Designing a minibinder for a Liquorilactobacillus hydrocarbon binding protein

Let us begin with a tryptophan, whose broad ring sits on a helix of our target, a hydrocarbon binding protein from Liquorilactobacillus. Everything we say about binding here, structures and outcomes alike, comes from computation rather than measurement.

Target sequence: MDVKLFHELLNNNEHTTLFGYALIRDALLPDLIGDNANILYWSGKKLAREFLLTTETDLPLFFKQANWGDLKKIKNDKKQQIFKLDGAIVTQRIKRTPKADFLLEAGFIAETIQNQRGFISETIIKDIDKRKNAVTFLNQLDPNDPIDPNLVPEQEPFHLTDTPQEESEKD

Starting binder, 70 residues in three helices: DDEFERLREMRKLLRKAVKILRKSNDEDSRREARELLIKFLKILNGDSDSEMSDEEEEFLVQIFFFLFLD

Co-folded model of the target and the binder:
């Protein structure tokens, strides 16, 4: 997939509706994958290899652009990271979809952190808080298991912001 | 935790299958990689006692080749 075609969609004034998003994410995808919902974790890893984010702050920005919610890192150790996900779309999915999953997001987080830190990482959904409408992800790095250089993505970084080199010589 | 160990085992199976196919794409290599992906699918399904048909198995194997070979 040529992810460069997605650059024009960043910071776009056109909006998808919550209904349109939910049709794809919470109706169509579950129907297509059936009893294999855990495929979404591995699909999220594939997306992270295609939309390669190289800067730590890009992960919350990508979640915002993709309308996945407001992602915050609330703990950062050498072996573990904890993320909290909330926001309007997360609230609507939790309220309206009793079996709403966040496996796609978990897989995307795991692969992104793995690519940024250089060590194998996995992410689990620690908690879905239906009272506060928030999801907690636990990412675990294995410092003794570096990634295989032959499996490192060859994709160019996906830039969420304009490059400074395109600015005029105002200085 | 058991959930992390499950994911790590699944990842190891996929890494091995990809490594085999990147080294060689002959019939023996494809058969070996396919066997690893069948093990992956069994873990994905939680070792349920429901059996997959050959057609379901082949469909899921092709999906996982798409996810990991591209």
């Amino acid at each position: 997939m040529d992810v460069k075609l997605f650059h024009e969609l960043l910071n776009n004034n056109e909006h998808t509706t919550l209904f349109g998003y939910a049709l794809i994410r919470d109706a169509l995808l579950p129907d297509l994958i059936g009893d294999n919902a855990n495929i979404l974790y591995w699909s999220g890893k594939k997306l992270a290899r295609e939309f390669l984010l190289t800067t730590e702050t890009d992960l919350p920005l990508f979640f915002k652009q993709a309308n996945w919610g407001d992602l915050k890192k609330i703990k950062n150790d050498k072996k573990q990271q904890i993320f909290k996900l909330d926001g309007a779309i997360v609230t609507q999915r939790i309220k309206r979809t009793p079996k709403a999953d966040f496996l796609l997001e978990a897989g995307f987080i795991a692969e992104t952190i793995q690519n940024q830190r250089g060590f194998i990482s996995e992410t689990i959904i620690k908690d879905i808080d239906k009272r506060k409408n928030a999801v907690t992800f636990l990412n675990q790095l294995d410092p003794n298991d570096p990634i295989d250089p032959n499996l490192v993505p060859e994709q160019e970084p996906f830039h969420l912001t304009d490059t400074p080199q395109e600015e005029s010589e105002k200085d | 935790d058991d959930e992390f160990e499950r994911l790590r085992e699944m990842r190891k199976l996929l890494r091995k299958a990809v490594k085999i196919l990147r080294k060689s794409n002959d019939e023996d290599s494809r058969r070996e990689a396919r066997e690893l992906l069948i093990k992956f699918l069994k873990i994905l399904n939680g070792d349920s006692d429901s059996e997959m048909s050959d057609e379901e198995e082949e469909f899921l194997v092709q999906i996982f080749f798409f996810l990991f070979l591209d």

That tryptophan is target W42, and all three binder helices reach it. Helix 1 also meets the target's strands around E122 and its loop around D148, while helix 3 lies along target I39, S43 and K46. Each step mutates the template, our best design so far.

Step 1. L7M+F40Y+N45H is expected to hurt. Binder L7 lies against target Y41 and E122, F40 against W42, and N45 grazes N36. The variant cannot be placed reliably on the target, so we have no new contacts to explain the loss. The template stays.

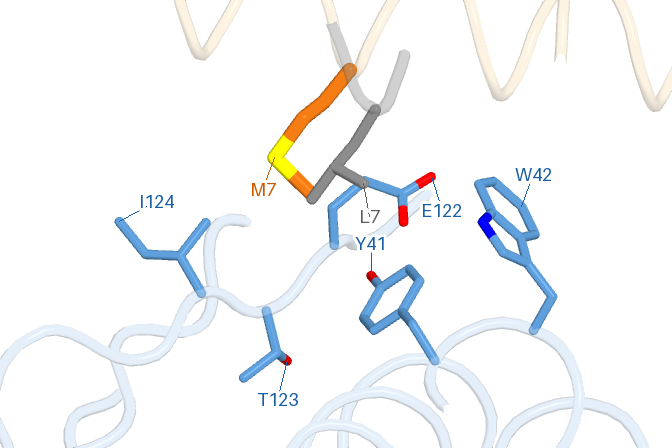
L7M, with the variant laid onto the earlier pose, near target Y41, W42 and E122; in close-ups the old side chain is gray, the new one orange and the target blue. Here and below, any dashes link polar atoms that lie close in one sampled model; the text counts only contacts that most of the models share.

Step 2. F4M+R6K is predicted to be harmless, though no gain. In helix 1, methionine keeps the phenylalanine's contacts with target E122, I124 and Q140 but lets go of T123 and L138. K6 loses a faint touch on N38. The strand surface seems to accept a slimmer hydrophobic group. We keep the template.

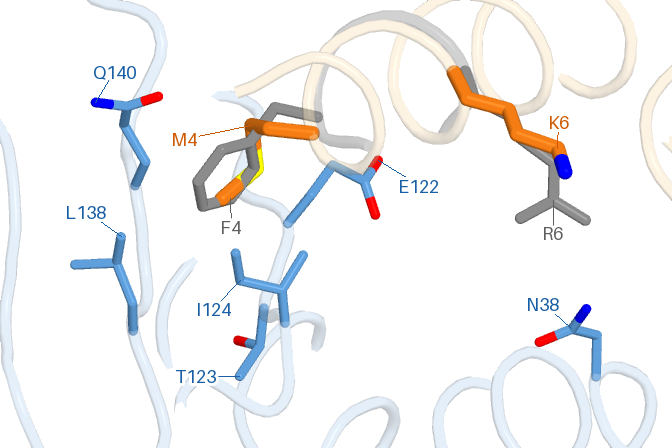
F4M and R6K with target N38, E122, T123, I124, L138 and Q140.

Step 3. L60I+L67Y, both in helix 3, leaves the score about level. I60 slips off target N36. Y67 retains S43 and K46 and reaches W42, but the backbone hydrogen bond to R49 goes, as does binder F64's hold on I39 and W42. Gains and losses may cancel, and neither mutation is kept.

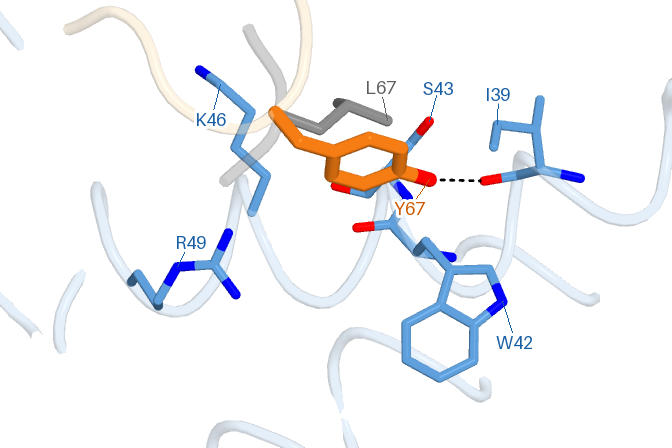
L67Y with target I39, W42, S43, K46 and R49.

Step 4. V18R+K19L is superior by the score and becomes the template. In helix 1, V18 only brushes target L151 and K19 has no stable partner; now both positions rest against that leucine. This nonpolar contact plausibly outweighs placing R18 near the like-charged target R49. Binder F64 also leaves W42, and L67 loses its backbone bond to R49.

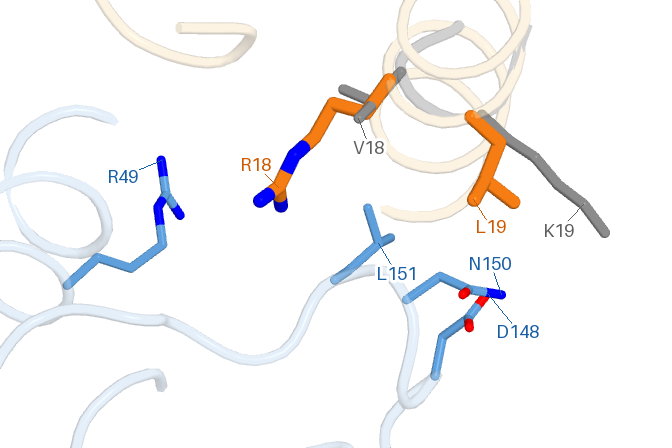
V18R and K19L with target R49, D148, N150 and L151.

Step 5. R15D+L67H is expected to help greatly, and we carry both forward. D15 gives up arginine's salt bridge to target D148 but stays against L151. H67 trades leucine's contact with I39 for a hydrogen bond to S43, still touching K46. Binder L19 reaches N150 and F68 reaches I39, while L14 leaves W42. Histidine may suit this polar spot, and aspartate may ease repulsion among the binder's own arginines, but we cannot divide the credit.

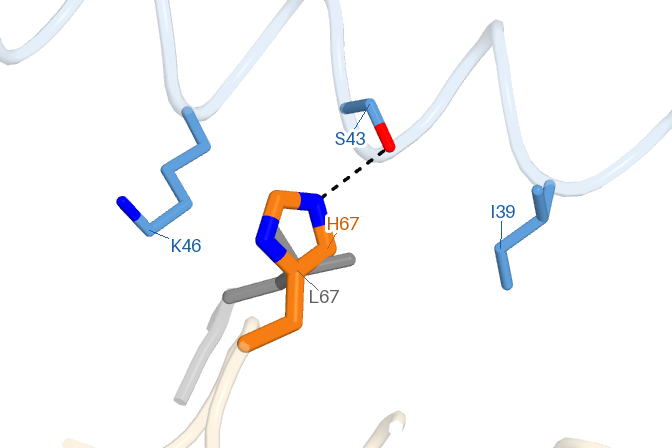
L67H with target I39, S43 and K46.

Step 6. E9K+L60M+F64M makes little predicted difference, so the template stands. Position 9 has no lasting target contact with either charge. The methionines take over the existing contacts, 60 with target N36 and 64 with I39, and binder L14 returns to W42. Flexible nonpolar chains apparently suffice here.

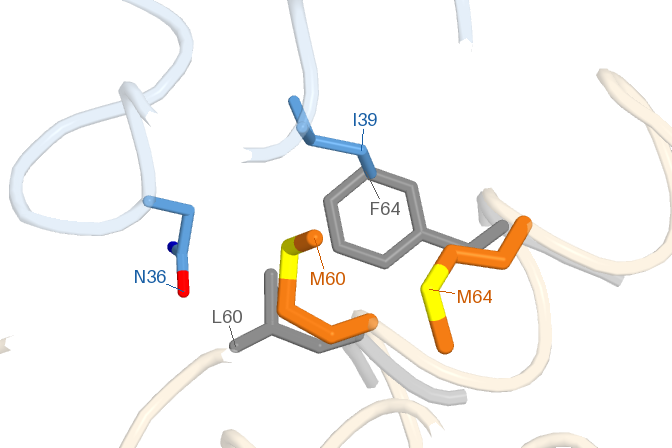
F64M and L60M with target N36 and I39.

Step 7. F64S+F68D is predicted to be harmful and is dropped. Both rings in helix 3 lie on target I39, and F68 also covers W42 and S43. Serine only skims I39 and S43, aspartate only skims R49, and binder H67 loses S43 and K46. Small polar groups probably leave this hydrophobic patch poorly covered, even though binder L7 and L14 now reach W42.

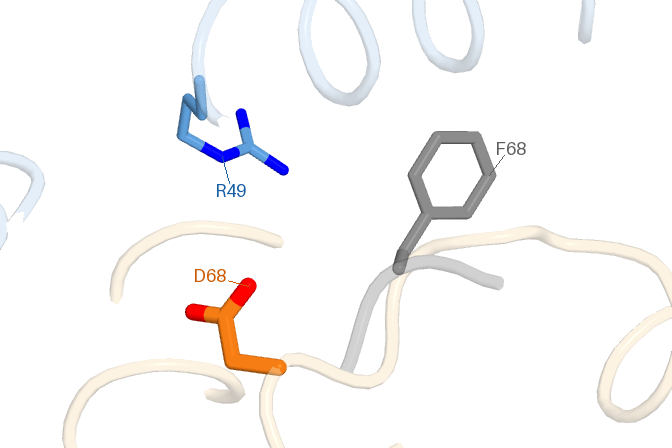
F68D, with the old binder laid onto the new pose, beside target R49.

Step 8. With R11N+L44T, the design is inferior by the score, and we discard it. R11 in helix 1 lies along target W42 and I120 and forms salt bridges with E122 and D145. The shorter, neutral asparagine keeps W42 and hydrogen-bonds to K45 but loses the rest. In helix 2, T44 keeps N38 and loses I39. Either the lost charge pairing or the thinner packing could be responsible.

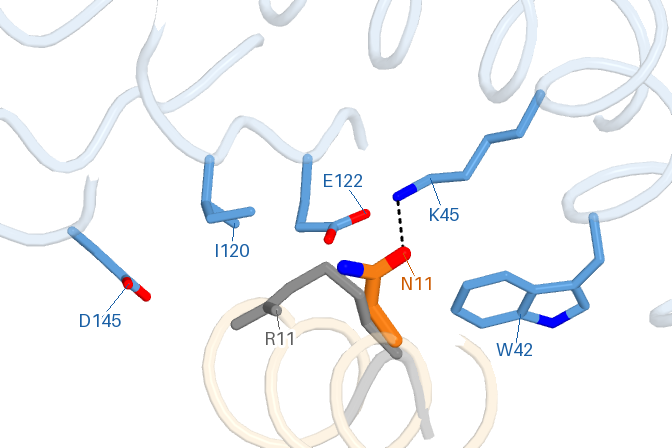
R11N with target W42, K45, I120, E122 and D145.

Step 9. M10E+D47P+L60F is predicted to be helpful and gives us a new template. E10 lies against target W42 as methionine does, and adds a hydrogen bond, presumably to the ring NH. F60 shifts from N36 to I33, a natural hydrophobic partner. Loop position 47 stays clear of the target. Binder L14 regains W42 and N45 hydrogen-bonds to N36. Any of the mutations may contribute.

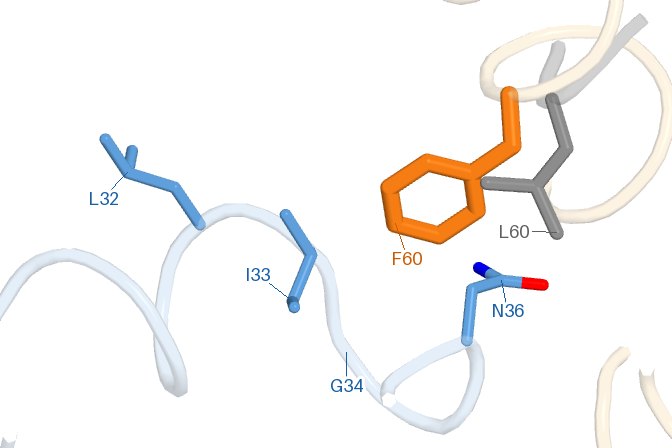
L60F with target L32, I33, G34 and N36.

Step 10. S48K+D70V comes out roughly neutral by the score and is not kept. Neither loop position has a firm target contact beforehand. Afterward K48 just grazes target D35 and V70 still has none, which fits the lack of effect.

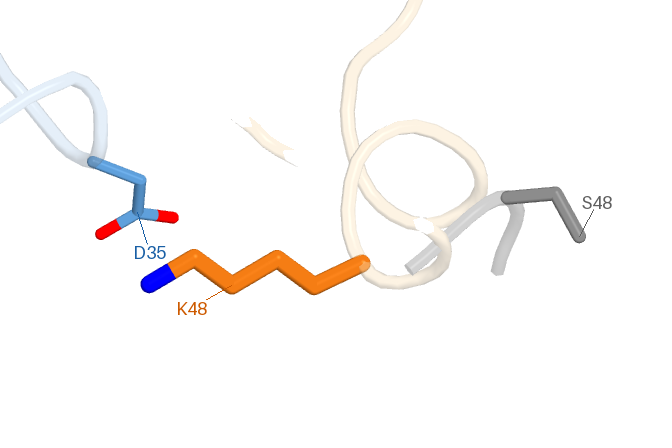
S48K, with the old binder laid onto the new pose, beside target D35.

Step 11. E3Q+I63L is expected to hurt, so we set it aside. Q3 touches target I124 just as glutamate does, and position 63 in helix 3 has no steady partner either way. Direct contacts explain little. Elsewhere, binder F60 gains N36 and I39, but F40 loses I39, F64 loses N36, and H67 loses its bond to S43, so helix 3 may sit differently.

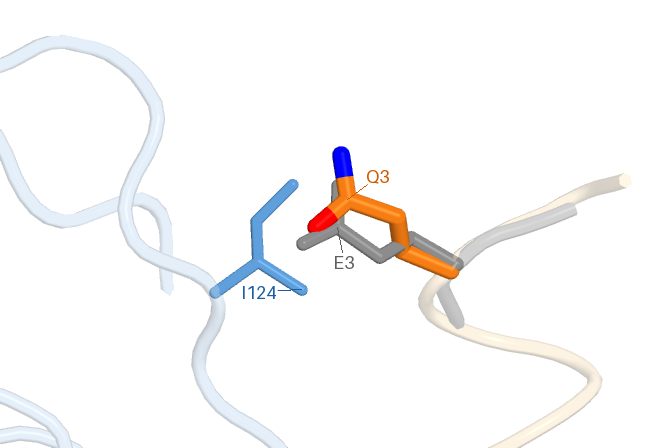
E3Q beside target I124.

Step 12. For S29A+F40M, both in helix 2, the prediction hardly moves. Position 29 remains off the interface. M40 holds target W42 but loses the ring's contact with I39, suggesting that this position need not be aromatic. The template is unchanged.

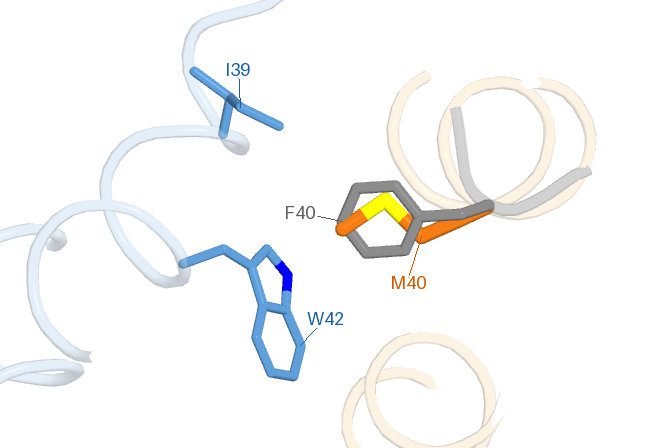
F40M with target I39 and W42.

Step 13. R8Q+F60W is inferior by the score and is left behind. Q8 loses arginine's hydrogen bond to target Q140 and merely brushes E122. The larger W60 spans I33 and I39, while binder F40 loses I39 and F64 loses N36. H67 swaps its bond to S43 for a backbone bond to K46. Crowding by tryptophan or the lost bond at position 8 could explain the result.

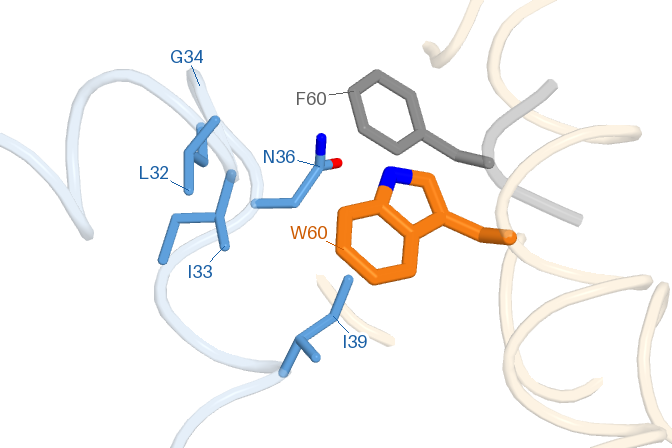
F60W with target L32, I33, G34, N36 and I39.

Step 14. D1S+E3Q+E57I is predicted to be harmless, with no advantage to carry forward. Positions 1 and 57 stay off the target, and Q3 keeps target I124. Binder M52 picks up N36 and I39, and E56 bonds to N36, perhaps offsetting contacts that F40 and F64 lose there. Since E3Q is tolerated here, suspicion in step 11 falls on I63L, though it is never tested alone.

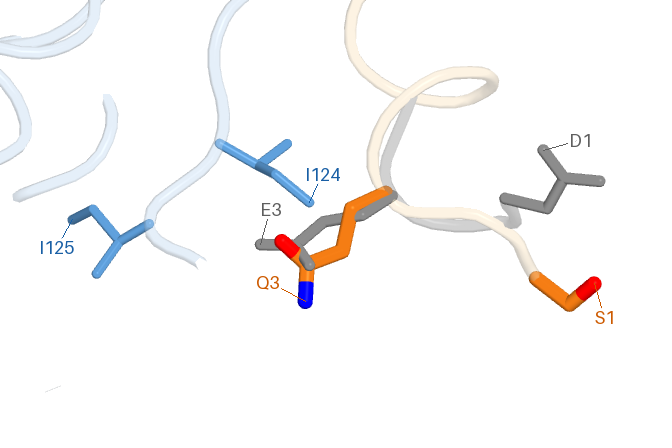
E3Q and D1S with target I124 and I125.

Step 15. E10F+L41F is expected to hurt badly and is rejected. F10 still lies against target W42 but cannot hydrogen-bond to it. In helix 2, position 41 goes from grazing I39 to pressing on N36, while binder L44 loses its backbone bond to N38 and F60 leaves I33. The missing bond to W42 may matter, and the bulkier F41 may also displace its neighbors.

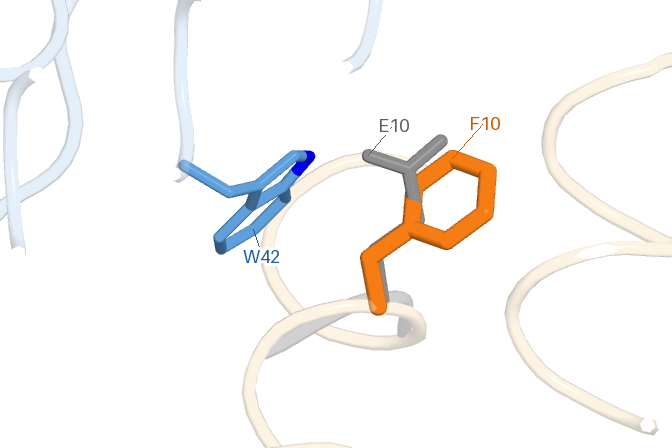
E10F beside target W42.

Our best design is therefore the template from step 9, carrying M10E+R15D+V18R+K19L+D47P+L60F+L67H. It is far superior to the start by the score, and its interface is predicted with confidence.

Final sequence: DDEFERLREERKLLDKARLILRKSNDEDSRREARELLIKFLKILNGPSDSEMSDEEEEFFVQIFFFHFLD

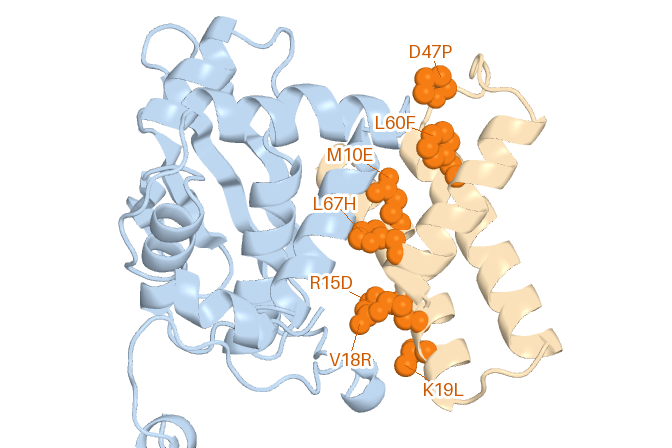
The final complex, with the target pale blue, the binder pale orange, and side chains that differ from the start as orange spheres.

So what does this target want? The predictions favor surrounding its W42 and I39 with nonpolar groups from binder L14, F40, L44, F64 and F68, with methionine tolerated at 40 or 64, and F60 beside target I33. They favor polar partners at the edges: binder E10 for W42, H67 for S43, R8 for Q140, and a long, positive R11 for E122 and D145. Hydrophobic side chains at binder 4 and 7 meet the target's strands, while D15, R18 and L19 gather around its L151.

The predictions disfavor small polar residues at 64 and 68, shortening R8, R11 or L44, and added bulk at 10, 41 or 60. Because these mutations come in groups, each preference is an inference about a combination.